The target was a [ribosomal protein bS18]-alanine N-acetyltransferase from Chloroflexota: MEIPDIQKVLEIDQSSFPNPWSKNAYEYEINQNLNSRPWVGIVNENEKEKILAFAVFWNILDEVHIGTFAVHTGYRNLRIGSYFLGKLLSISKNEGMVRALLEVRESNSFAIRLYESFGFQIDGIRKKYYRDNRENAILMSASLLENKRLDEFT

The starting design was a 76-residue minibinder: MIKILRVKNVPKPMIEFILRYYLIDAEILSVDEKGPRVVARLRGSPEDLERFRKYMERMAEYFLRENGMIVEFELD

Folding the sequences together gives this model.
Amino acid sequence: MEIPDIQKVLEIDQSSFPNPWSKNAYEYEINQNLNSRPWVGIVNENEKEKILAFAVFWNILDEVHIGTFAVHTGYRNLRIGSYFLGKLLSISKNEGMVRALLEVRESNSFAIRLYESFGFQIDGIRKKYYRDNRENAILMSASLLENKRLDEFT
Amino acid sequence: MIKILRVKNVPKPMIEFILRYYLIDAEILSVDEKGPRVVARLRGSPEDLERFRKYMERMAEYFLRENGMIVEFELD
């Protein structure tokens, strides 16, 4: 992710989440947070590059935290999300991360199924966490060391 | 028990993620940006809050060692 990408990232974030990050938050992740891995997913469509996904991963100790992850609402299917997630987790493993952590809304069955397909398991539930609708947060993690699916994305 | 976490040099979204994941049995009452700091009010057992303090110490040491980033925090 580079500074010129932020406008497209904000468009996806705002259409994907009720509490999107600010422009300044993404600028901080790019320019100042040395533990941050801000990514964009780019596809070529009719000889044009399009940003269809973004993520911010954080390396803390031997664990990678998925701070935010989204695919453009008009292009949501398991193939784009699976390819992007698999690629980023493989990169994280190659950087020495042994475990990936995330949180997700309990109602987001699509994202939960995607994460489960990469070996994520539920570690816990934070009740009534999301203030907009009092929805639970599902906490999930996966081992990167024993994850044979990540070999498909090297 | 209610304690106040004050953190400097860590962005609010990252603090919110850390709180949600590593303080699962505690209640997050508020998370706000106040000047150069992120301030969170937390309700939990003494044991859970002390375990979280130790995690924050390890994280701050990691940031300093790996990137020279100084993370200052208080949990009172």
């Amino acid at each position: 992710m580079e500074i010129p990408d932020i406008q497209k990232v904000l468009e996806i974030d705002q259409s994907s989440f009720p509490n999107p990050w600010s422009k300044n938050a993404y600028e901080y992740e790019i320019n100042q947070n040395l533990n941050s891995r801000p990514w964009v997913g780019i596809v070529n469509e009719n000889e044009k590059e399009k940003i269809l996904a973004f993520a911010v991963f954080w390396n803390i100790l031997d664990e990678v935290h998925i701070g935010t992850f989204a695919v453009h609402t008009g292009y949501r299917n398991l193939r784009i999300g699976s390819y992007f997630l698999g690629k980023l987790l493989s990169i994280s493993k190659n950087e020495g991360m042994v475990r990936a952590l995330l949180e997700v809304r309990e109602s987001n069955s699509f994202a939960i199924r995607l994460y489960e397909s990469f070996g994520f398991q539920i570690d816990g539930i934070r009740k009534k966490y999301y203030r907009d609708n009092r929805e639970n947060a599902i906490l999930m993690s996966a081992s990167l060391l024993e994850n044979k699916r990540l070999d498909e994305f090297t | 028990m209610i304690k106040i976490l004050r953190v400097k040099n860590v962005p609010k979204p990252m603090i919110e993620f850390i709180l949600r994941y590593y303080l699962i049995d505690a209640e997050i009452l508020s998370v706000d940006e106040k000047g150069p700091r992120v301030v969170a009010r937390l309700r939990g057992s003494p044991e859970d809050l002390e375990r979280f303090r130790k995690y924050m110490e390890r994280m701050a040491e990691y940031f300093l060692r790996e990137n020279g980033m100084i993370v200052e925090f208080e949990l009172d």

The site centered on target strands bearing Trp58, Ile60, His65, Leu101 and Leu139, bordered by the charged Glu103, Asp123 and Arg126. The binder laid its first helix across these strands, while its second helix met target Ile60 and Leu61. All structures and binding outcomes here were computed, and none was measured. Each design was built on, and compared with, the best one so far, called the template.

The first substitution, M14Q, was favored by the calculation. In the binder's first helix, Met14 had rested against target Trp58 and Ile60. Gln14 kept the Trp58 contact and added a hydrogen bond to target Asn33, suggesting that an amide suited this boundary between nonpolar and polar surface. This design became the template.

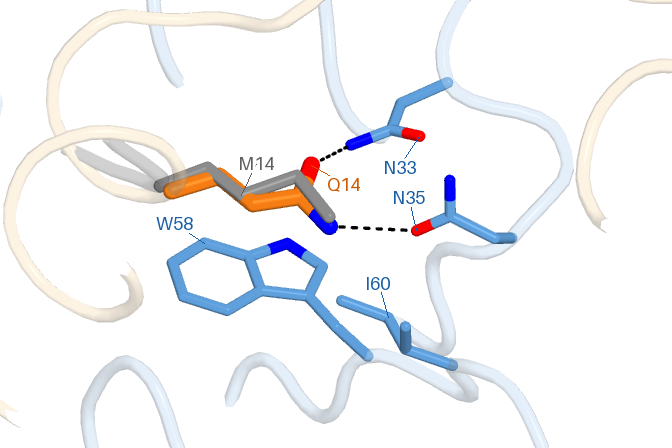
M14Q near target Asn33, Asn35, Trp58 and Ile60, with the old side chain in gray, the new one in orange and target residues in blue. Throughout, dashed lines are the polar contacts of just the one model drawn; the text goes by what most predictions agree on, which may be fewer bonds.

I18Y/I28Y was computed to be unfavorable. Both binder isoleucines had only grazed the target. Tyr18, in the first helix, gained a hydrogen bond to target His65, while Tyr28, on the second strand, found no lasting partner. Contacts with target Arg126 were rearranged, and the cost could not be assigned to either substitution.

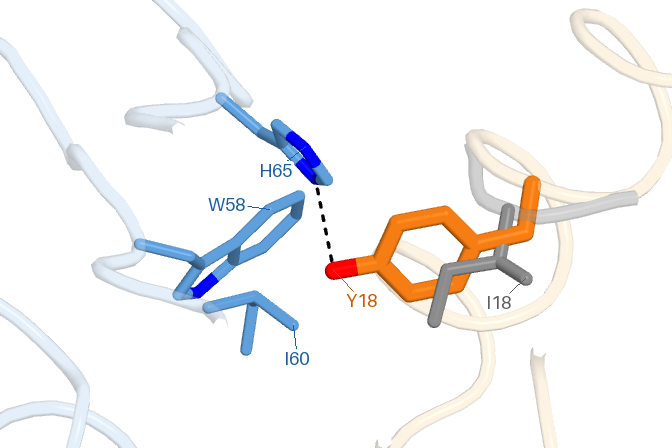
I18Y with target Trp58, Ile60 and His65.

I28L/N67F was predicted to destabilize the complex severely. Binder Ile28 had brushed target Arg126, and Asn67, in a loop, had lain against target Leu34. The new design could not be placed reliably, so no contacts were available to explain the result.

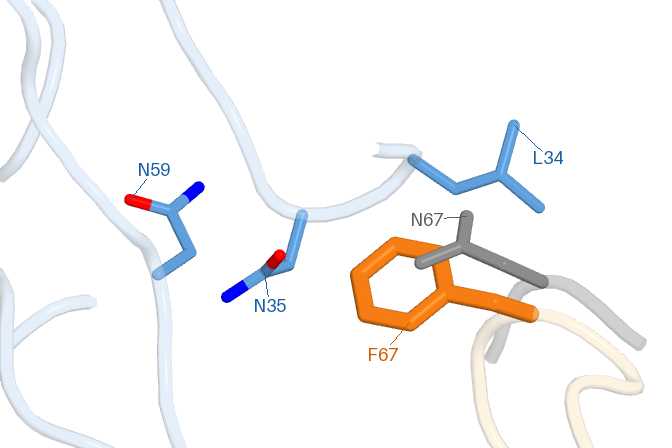
N67F with target Leu34, Asn35 and Asn59.

The calculation favored Y21W/G44A. Binder Tyr21, in the first helix, had touched target Leu101, Asp123 and Leu139, hydrogen-bonding to Asp123 and the Met140 backbone. Trp21 retained the packing, extended it to Glu103 and Met140, and bonded instead to the Leu102 backbone. The larger ring plausibly filled this patch better. Position 44, on the binder's third strand, had no steady target contact either way, but its share was not tested separately. Both substitutions entered the template.

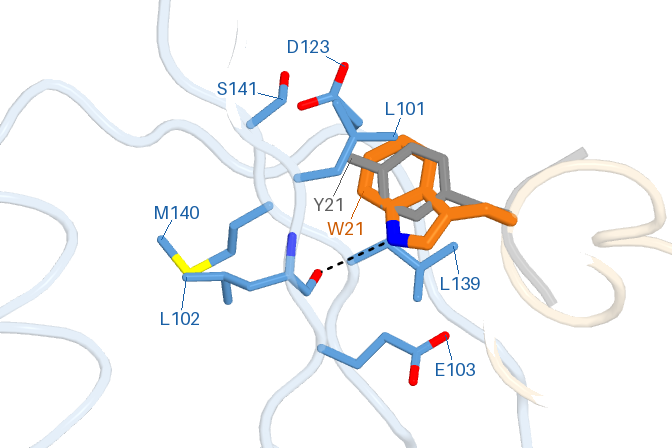
Y21W with target Leu101, Leu102, Glu103, Asp123, Leu139 and Met140.

F17L was strongly disfavored. From the middle of the first helix, binder Phe17 had packed against target Trp58, His65, Leu101, Leu102 and Glu103. With leucine, the binding geometry became uncertain. A smaller, branched side chain probably could not cover the same surface as the flat ring.

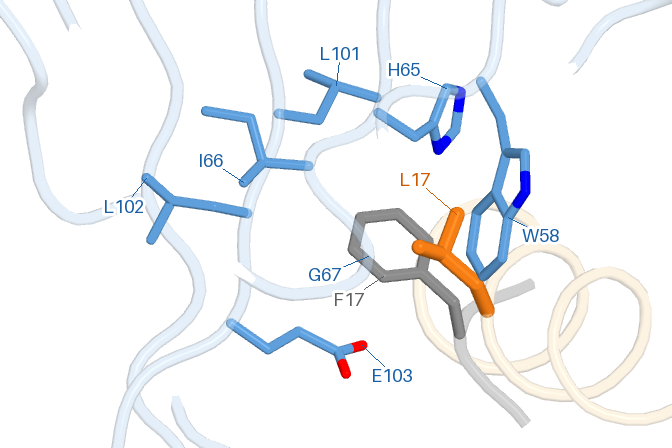
F17L with target Trp58, His65, Leu101, Leu102 and Glu103.

W21R was computed to be highly unfavorable. Binder Arg21 formed a salt bridge with target Asp123 and still touched Leu101, but lost the ring's contacts with Glu103, Leu139 and Met140 and its bond to Leu102. A charge pair apparently did not repay the loss of broad packing.

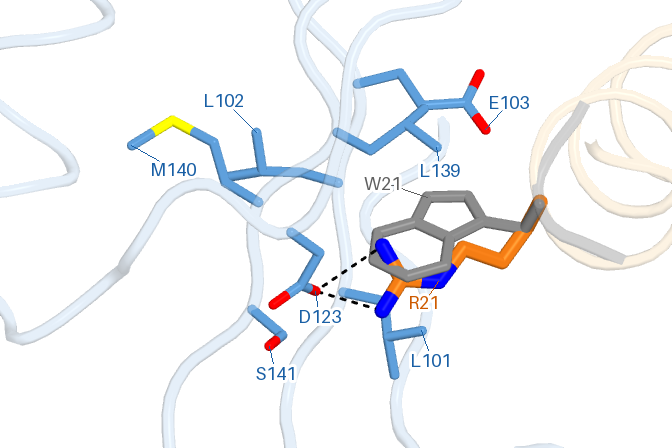
W21R with target Leu101, Glu103, Asp123, Leu139 and Met140.

F17W was predicted to destabilize the complex. Binder Trp17 kept target Trp58, His65 and Leu101, but traded Leu102 and Glu103 for Ile66 and Gly67, hydrogen-bonding to the Ile66 backbone. Binder Pro13, Gln14 and Tyr22 each lost a contact, suggesting that the bulkier ring disturbed the helix's fit. Among the sizes tried, phenylalanine seemed the closest match.

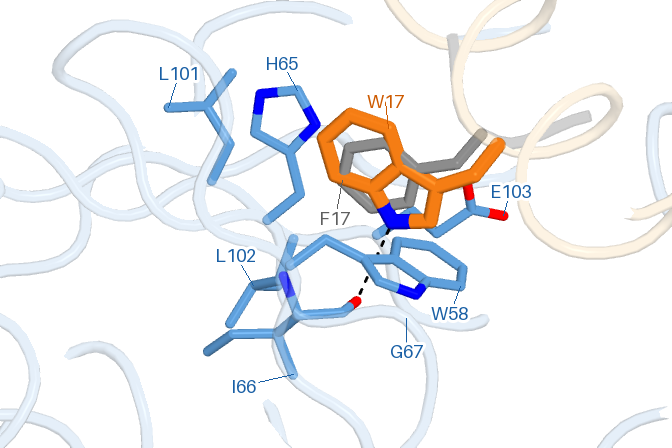
F17W with target Trp58, His65, Ile66, Gly67 and Leu101.

The calculation disfavored R20Y/A26K. Binder Arg20, in the first helix, had made a salt bridge with target Glu103 and a hydrogen bond with Tyr129. Tyr20 lost both, though it packed against Arg126 and Tyr129. On the second strand, Lys26 lost alanine's backbone bond to target Arg126 and brought a like charge close to it. Either substitution could have been responsible.

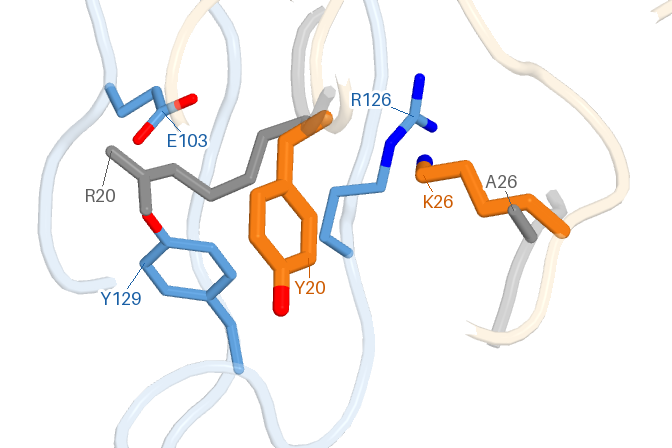
R20Y/A26K with target Glu103, Arg126 and Tyr129.

Q14M/D25E came out as highly unfavorable in the calculation. Binder Met14 regained target Ile60 but gave up the hydrogen bonds that Gln14 now made to both Asn33 and Asn35. Position 25, on the second strand, only skimmed target Arg126 with either acid. The first design implicated the methionine, although Glu25 may have added to the cost.

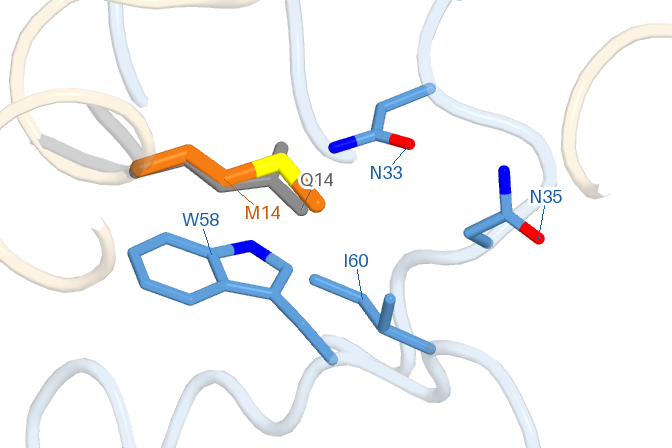
Q14M with target Asn33, Asn35, Trp58 and Ile60.

For Q14E, the prediction was a large destabilization. Binder Glu14 preserved the bonds to target Asn33 and Asn35 and the packing on Trp58, but placed a negative charge near target Glu29. Since glutamate and glutamine are nearly identical in shape, repulsion was a likely cause.

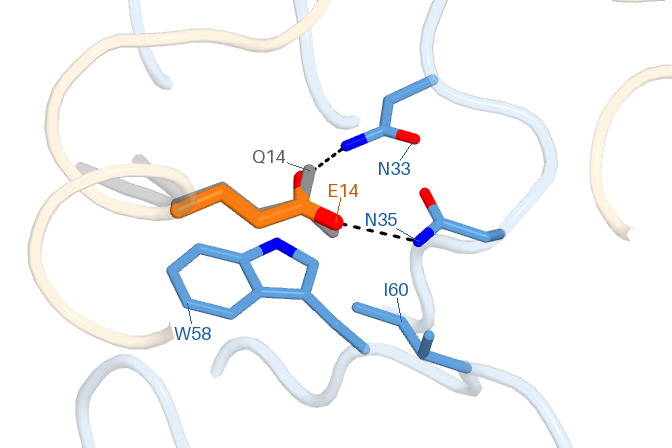
Q14E with target Asn33, Asn35, Trp58 and Ile60.

W21A/F63H was heavily disfavored by the calculation, and no dependable pose emerged. Alanine removed the binder ring that had reached from target Leu101 to Met140. In the second helix, the more polar histidine replaced a phenylalanine lying against target Asn35 and Ile60. Both plausibly sacrificed packing, but their effects were not separated.

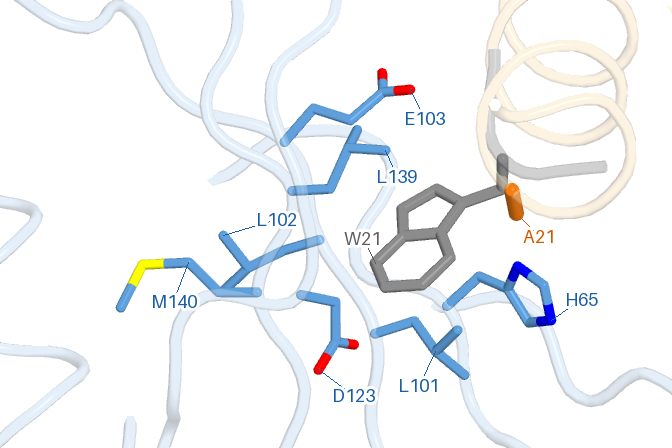
W21A with target Leu101, Glu103, Asp123, Leu139 and Met140.

L19E was predicted to be strongly destabilizing and left the binder's placement unresolved. Binder Leu19 had no steady target contact in the template, so the interface offered no explanation. A charge here may have upset the packing of the first helix within the binder itself.

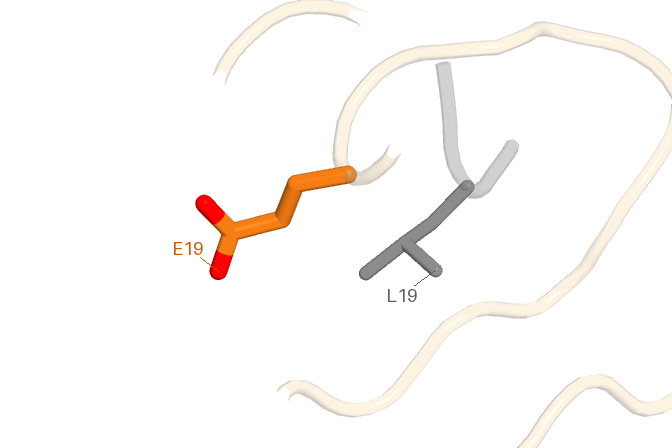
L19E, with no target residue near enough to be drawn.

The calculation strongly disfavored F17T/Y62I, again without settling on a pose. Threonine removed the binder ring beside target Trp58 and His65, while isoleucine replaced a second-helix tyrosine touching target Asn59, Ile60 and Leu61. The result was consistent with F17L, though position 62 could also have contributed.

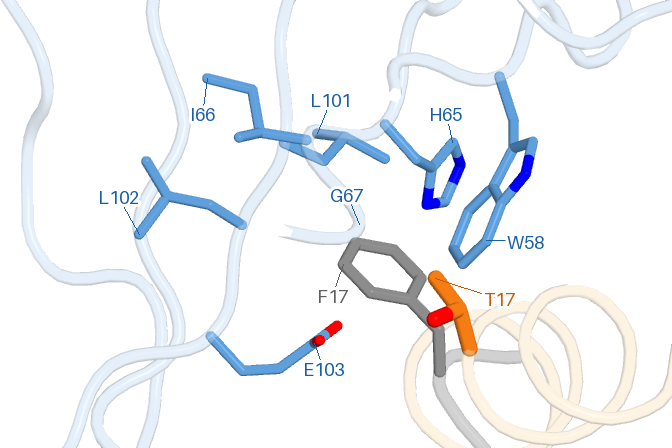
F17T with target Trp58, His65, Leu101, Leu102 and Glu103.

Y62D/E66K was predicted to stabilize the complex. Binder Asp62 gave up tyrosine's contacts with target Asn59 and Ile60, but stayed against Leu61 and hydrogen-bonded to its backbone. One turn along the second helix, Lys66 also bonded to that backbone, where Glu66 had made no lasting contact. Polar side chains could have suited these accessible backbone groups, but neither was tested alone. The pair was carried into the template.

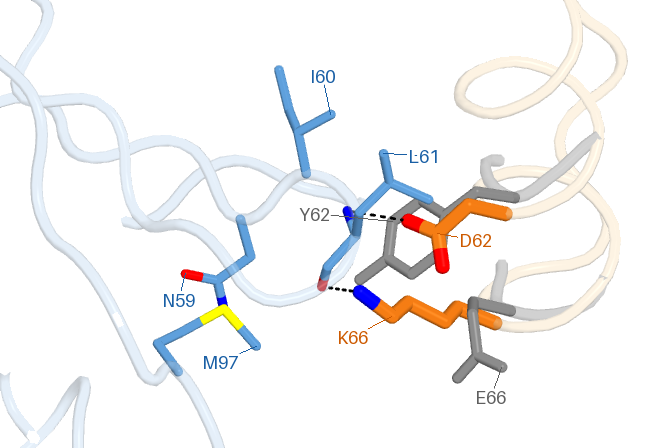
Y62D/E66K with target Asn59, Ile60, Leu61 and Met97.

G35R was computed to be favorable. This binder loop position had no steady target contact as either glycine or arginine, so any benefit was probably indirect. Nearby, binder Glu33 gained contacts with target Ser22 and Asn24. Binder Arg20 regained a backbone bond to target Arg126, while Trp21 lost its bond to Leu102. The template now included Arg35.

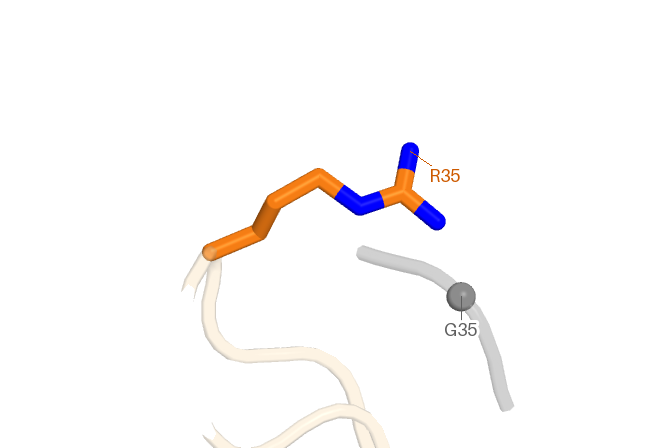
G35R, with the old binder laid onto the new pose and no target residue near enough to be drawn.

R20E was disfavored by the calculation. Binder Glu20 formed a salt bridge with target Arg126, but lost arginine's salt bridge to Glu103 and hydrogen bond to Tyr129. As with tyrosine at this position, contact with Arg126 apparently did not replace those interactions.

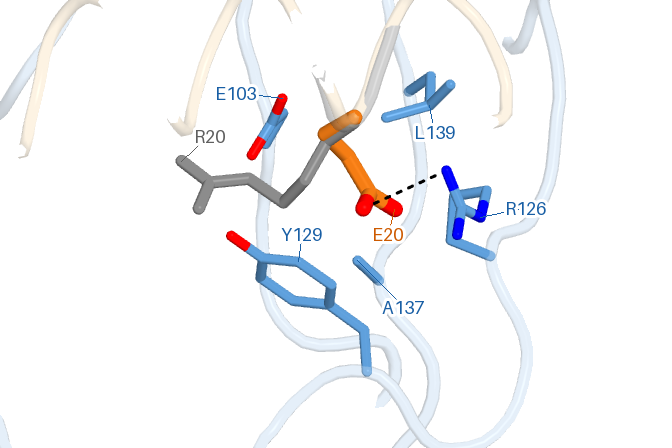
R20E with target Glu103, Arg126, Tyr129 and Leu139.

The best design overall carried M14Q/Y21W/G35R/G44A/Y62D/E66K. It was strongly favored over the start by the calculation, and its interface was predicted with confidence: MIKILRVKNVPKPQIEFILRWYLIDAEILSVDEKRPRVVARLRASPEDLERFRKYMERMAEDFLRKNGMIVEFELD

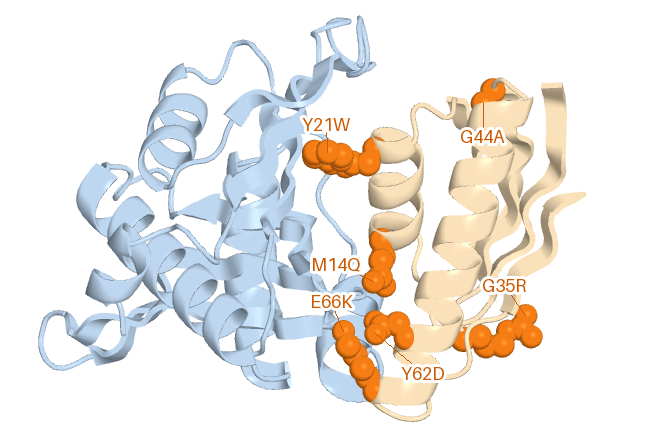
The whole final complex, with the target in pale blue, the binder in pale orange and side chains that differ from the start as orange spheres.

Against this target, the predictions favored an interface carried by the binder's first helix. Position 17 called for phenylalanine against target Trp58, His65 and Leu101, and position 21 for a large aromatic, with tryptophan in the best design, across Leu101, Leu139 and Met140. Beside these rings, the preferred residues were a neutral amide at binder position 14, facing target Asn33, and arginine at 20, paired with target Glu103. On the second helix, Asp62 and Lys66 were favored together at the target's Leu61 backbone, with binder Phe63 retained against target Ile60. Arg35 was favored without touching the target.

The predictions argued against shrinking either first-helix ring, enlarging Phe17, or placing an acid at binder position 14, 19 or 20. A new hydrogen bond or salt bridge was no guarantee of a computed gain, particularly when it displaced close packing or an existing charge pair.